Client: The target is the EcoEI R protein C-terminal domain-containing protein from a Bacillota bacterium, possibly just one domain of it: MIHLAREDVLRGLERFRSIAKQDFLASNLTGNPDFWAAQAAARREQYDRLIEAIQESGVSGAVEQAIEWYNELPPLHEEPEFGKPDARGKKQALEVFFKAVGIDRRTIRDARDQKAARM

The starting design is a 64-residue minibinder: SEPMYKALIAAYSNRIEDAAEAYGDKLKDIMREFRRIKRRYAGDSREKARRLEELYRRMLRRLQ

Structure prediction before any mutation:
Amino acid sequence: MIHLAREDVLRGLERFRSIAKQDFLASNLTGNPDFWAAQAAARREQYDRLIEAIQESGVSGAVEQAIEWYNELPPLHEEPEFGKPDARGKKQALEVFFKAVGIDRRTIRDARDQKAARM
Amino acid sequence: SEPMYKALIAAYSNRIEDAAEAYGDKLKDIMREFRRIKRRYAGDSREKARRLEELYRRMLRRLQ
């Protein structure tokens, strides 16, 4: 069981949100501003949702919610290079969160398999 | 903590890699240093995270 203080996780999420804000502000300097802005905005919004989830249900509850959000994402491996920036940003934020709380890809896959079996 | 340092490494690495894709040649020296940090500090997550944060901030100043 991974134990991180709620405040340490919240502080990390604030840092990740700040990074996303700076990427959003820099997006107009790219060759595809709309894509990069949408991707960064989606990361920022996802970090806000994670902060709210921790405030409502603690870190453990936020992890369960994050796994559900991650499993709802559309498949992205077949998307064109600049397709679905919102989904890409959401995925990026959730994967960073999983690393911050010490959740690896195997744990995420096992949760998806268990959810699929219940459906 | 170790998981938090690994998360910071991922967050900064993803941003630097995306920026390299978006800005091309403007960031060649940034990308050279990025690859060097990943090699040199592979076993020290705290120092790696610190150096990648510094590199990220330098990248943003360059893009301003």

Where do they meet?

Consultant: The binder's first helix lies across a mostly helical site, covering target F16, I19, V96 and A100 and extending to W36. Its third helix meets target R15, I19, Q22 and D23. All structures and outcomes here are inferred by computation, not measured.

Client: Each trial is compared with the working design, the best so far. What does A10→V/E53→Q do to the binder?

Consultant: It is predicted to be neutral. Binder A10 originally touches target K99, and E53 forms a salt bridge with target R15. The variant has no reliable pose, so its contacts cannot be compared.

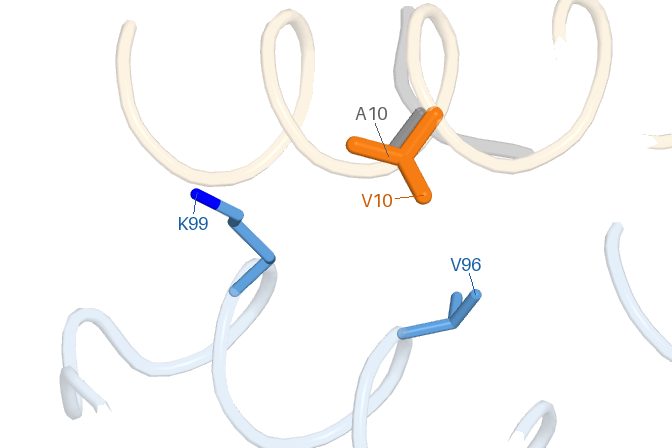
A10→V beside target V96 and K99, with the old side chain gray, the new one orange and target residues blue. Each close-up shows one of several predicted models, with close polar atoms joined by dashes; the text counts only contacts that most of the models share.

Client: And D18→W?

Consultant: Predicted affinity decreases. Binder D18 rests against target W36. A bulky indole may not fit there, but the binder's placement is too uncertain to tell.

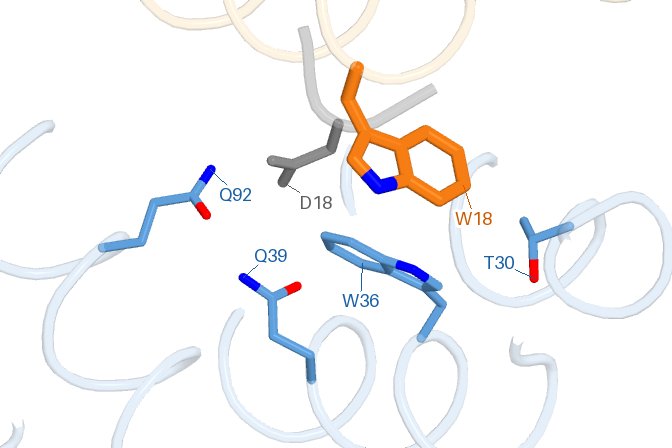
D18→W with target T30, W36, Q39 and Q92.

Client: What about A10→L?

Consultant: The modelled interface improves greatly, and this becomes the working design. Alanine reaches only target K99, while leucine packs against E95, V96 and K99, probably burying valine and the nonpolar stems of the charged residues. Binder N14 and D18 also gain contact with target Q92.

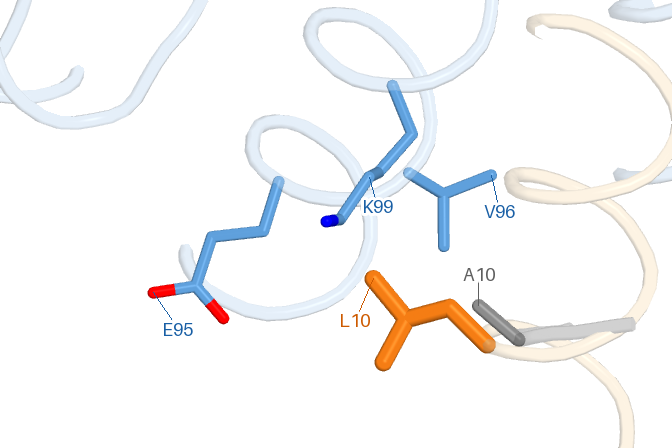
A10→L with target E95, V96 and K99.

Client: How does D18→N fare?

Consultant: It ranks far worse. Asparagine keeps the packing on target W36 and the hydrogen bond to Q39, but loses the one to Q92. That bond or the negative charge may matter in this version of the binder.

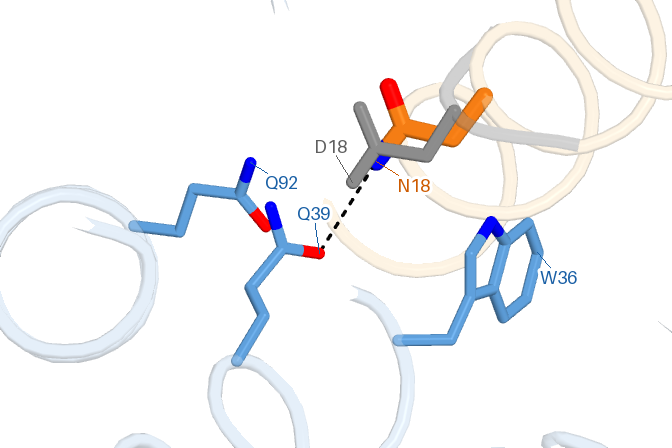
D18→N with target W36, Q39 and Q92.

Client: And P3→L/L10→A?

Consultant: The predicted effect is strongly negative. Binder L3 packs against target G102, which proline only grazes, but A10 gives up target E95 and V96. Since leucine at 10 helps so much on its own, its removal is the likely cause.

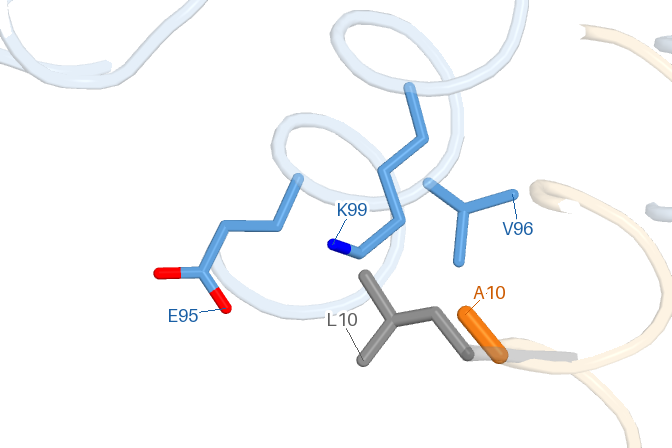
L10→A with target E95, V96 and K99.

Client: What happens with R15→S/K28→A?

Consultant: Predicted affinity increases, and both join the working design. Binder R15 touches target I19, bonds to Q92 and forms a salt bridge with D23, but lies near the like charge of R43. Serine hydrogen-bonds to target D23, and binder D18 and E21 gain salt bridges to target R88. Relief of repulsion is plausible, as binder residue 28 has no steady contact in either form, but neither replacement is tested alone.

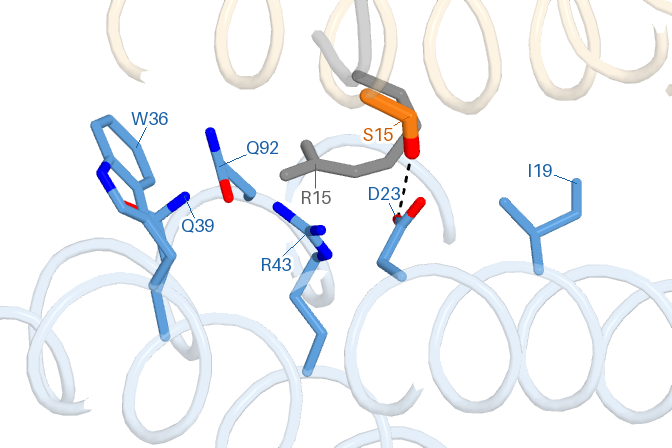
R15→S with target I19, D23, R43 and Q92.

Client: What does A11→H do?

Consultant: The modelled interface deteriorates sharply, leaving no dependable pose. Binder A11 sits against target V96, where a polar ring probably lacks room.

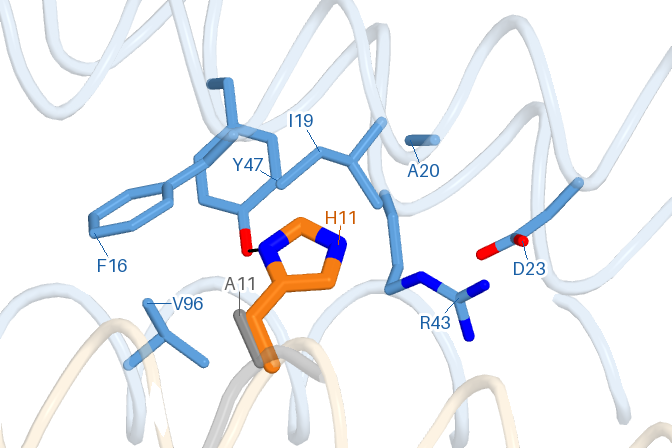
A11→H with target F16, I19, R43 and V96.

Client: And D18→Q/Y56→L?

Consultant: The pair is predicted to be highly deleterious. Binder Q18 still touches target W36 but loses the bonds to Q39, Q92 and R88. Binder Y56 packs against target I19, Q22 and D23, hydrogen-bonding to D23 and the I19 backbone, whereas leucine only brushes I19. Either loss could be responsible.

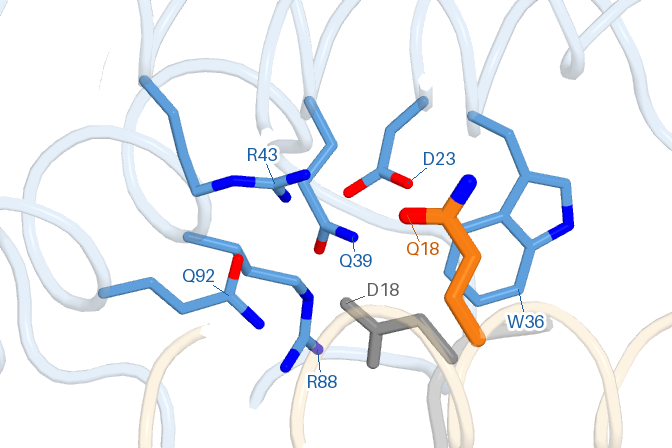
D18→Q with target W36, Q39, R88 and Q92.

Client: How about Y12→D/E53→L?

Consultant: Predicted affinity decreases steeply, and the pose is uncertain. The pair removes the binder ring covering target I19 and the carboxylate paired with target R15. A charge beside isoleucine and a hydrocarbon beside arginine both look unfavorable, though their effects cannot be separated.

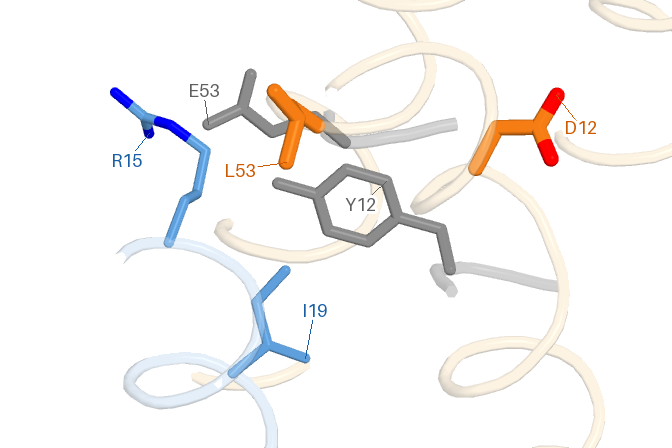
Y12→D/E53→L with target R15 and I19.

Client: What does Y56→D do?

Consultant: It ranks worse. Aspartate only skims target Q22, losing the tyrosine's packing and hydrogen bonds, and the binder's salt bridges to target R88 also go. It is probably too short, and its charge is a poor match for target D23.

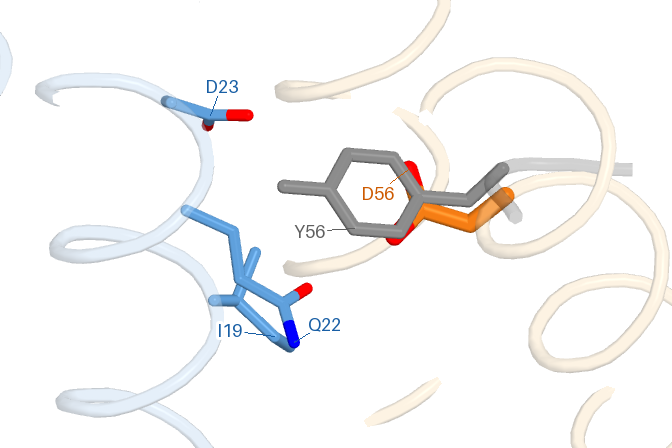
Y56→D with target I19, Q22 and D23.

Client: And M4→E?

Consultant: The predicted effect is negative. Binder M4 lies on target G12, F16 and A100, while glutamate keeps only a faint contact with A100. This nonpolar patch likely offers a charge little to make up for lost water. The bridges to target R88 disappear here too.

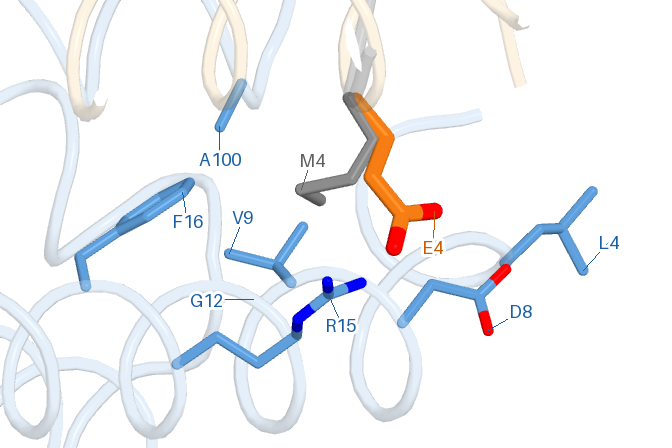
M4→E with target G12, F16 and A100.

Client: What about K6→G/A11→I?

Consultant: It ranks much worse. Binder G6 largely loses lysine's packing on target K99. Binder I11 touches target F16 and I19 as well as V96, yet binder L10 loses target E95, and D18 loses Q39 and R88. Isoleucine may wedge the helix away, or glycine may loosen it.

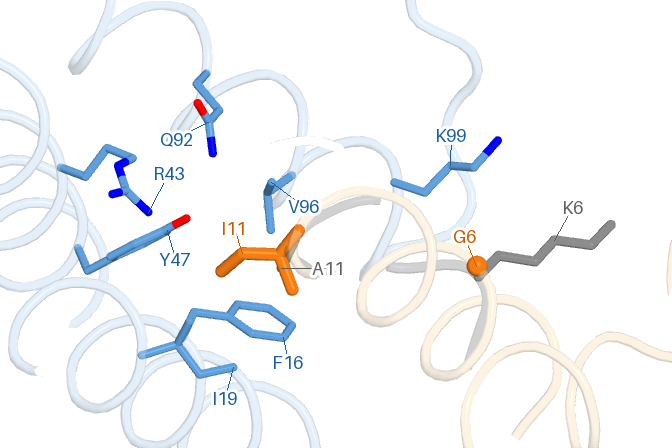
K6→G/A11→I with target F16, I19, V96 and K99.

Client: How does M4→R/Y23→Q turn out?

Consultant: The modelled interface deteriorates. Binder R4 leaves the nonpolar patch and lies near the like charge of target R11. Binder Q23 still touches target T30, but trades tyrosine's bonds to the target A26 and T30 backbone for one to L29. The result fits a dislike of charge at 4, without isolating it.

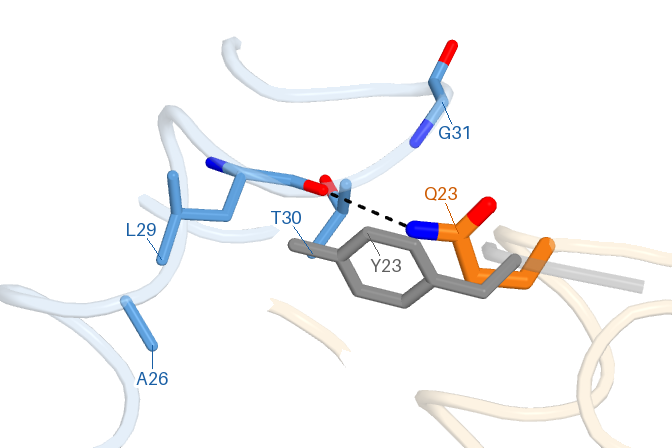
Y23→Q with target A26, L29 and T30.

Client: And K6→M/L63→Y?

Consultant: Predicted affinity is essentially unchanged, so the working design stays. Binder M6 packs on target K99 as lysine does, and residue 63 only grazes target L29 either way. The bridges to target R88 vanish without evident cost, suggesting they are dispensable.

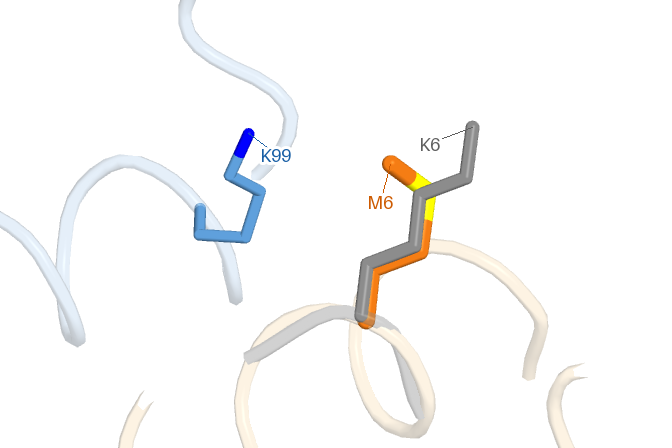
K6→M with target K99.

Client: What does S1→V/A11→Y do?

Consultant: It is predicted to be strongly deleterious, with no trustworthy pose. Binder S1 has no steady target contact, so suspicion falls on a large ring replacing the alanine against target V96, echoing the histidine result.

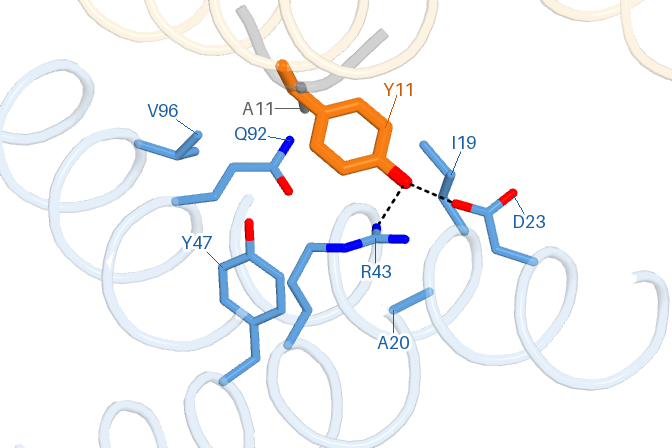
A11→Y with target I19, D23, R43 and V96.

Client: And D18→N/Y23→L?

Consultant: The pair is predicted to be beneficial and enters the working design. Binder N18 keeps only the hydrogen bond to target Q92, and L23 packs on target T30 without tyrosine's backbone bonds. Meanwhile, binder S15 gains a hydrogen bond to target R43, and binder E21 and A22 meet target F35, suggesting the helix settles differently. D18→N alone ranks far worse in the earlier design, so its effect may depend on binder residues 15 and 23, or leucine may outweigh its cost.

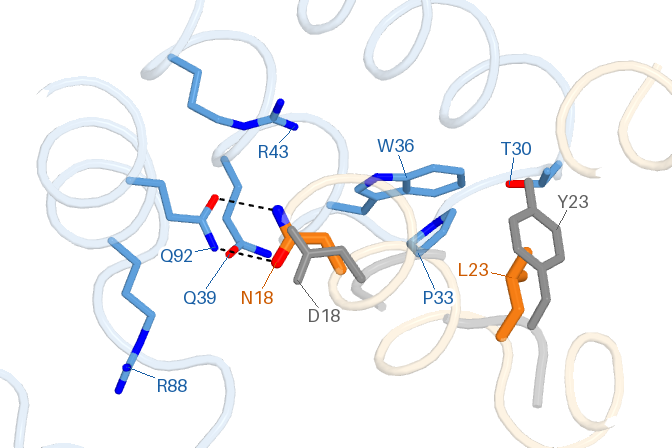
D18→N/Y23→L with target T30, W36, Q39, R88 and Q92.

Client: Which design is best overall?

Consultant: The one carrying A10→L/R15→S/D18→N/Y23→L/K28→A, which ranks far better than the start and has a confidently predicted interface: SEPMYKALILAYSNSIENAAEALGDKLADIMREFRRIKRRYAGDSREKARRLEELYRRMLRRLQ

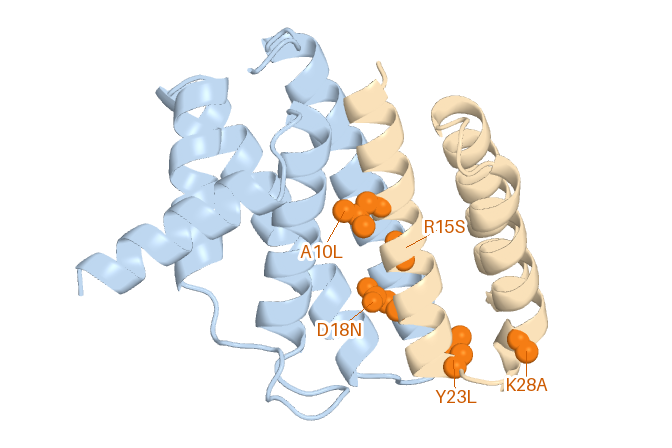
The final complex, with the target pale blue, the binder pale orange and side chains that differ from the start as orange spheres.

Client: So what does this target want from a binder?

Consultant: The predictions favor a close-fitting, largely nonpolar face on the first helix: methionine at binder position 4 over target G12, F16 and A100, leucine at 10 against E95, V96 and K99, and a small alanine at 11 against V96. They also favor tyrosine at binder 56, whose ring and hydroxyl engage target I19, Q22 and D23.

With evidence only from paired replacements, they support binder Y12 over target I19, binder E53 opposite target R15, and a small polar residue at binder 15 between target D23 and R43. Binder 18 suits a short polar side chain that bonds to target Q92, with asparagine favored only alongside S15 and L23.

They disfavor charge at binder 4, shrinking 10 or 56, enlarging 11, and tryptophan at 18.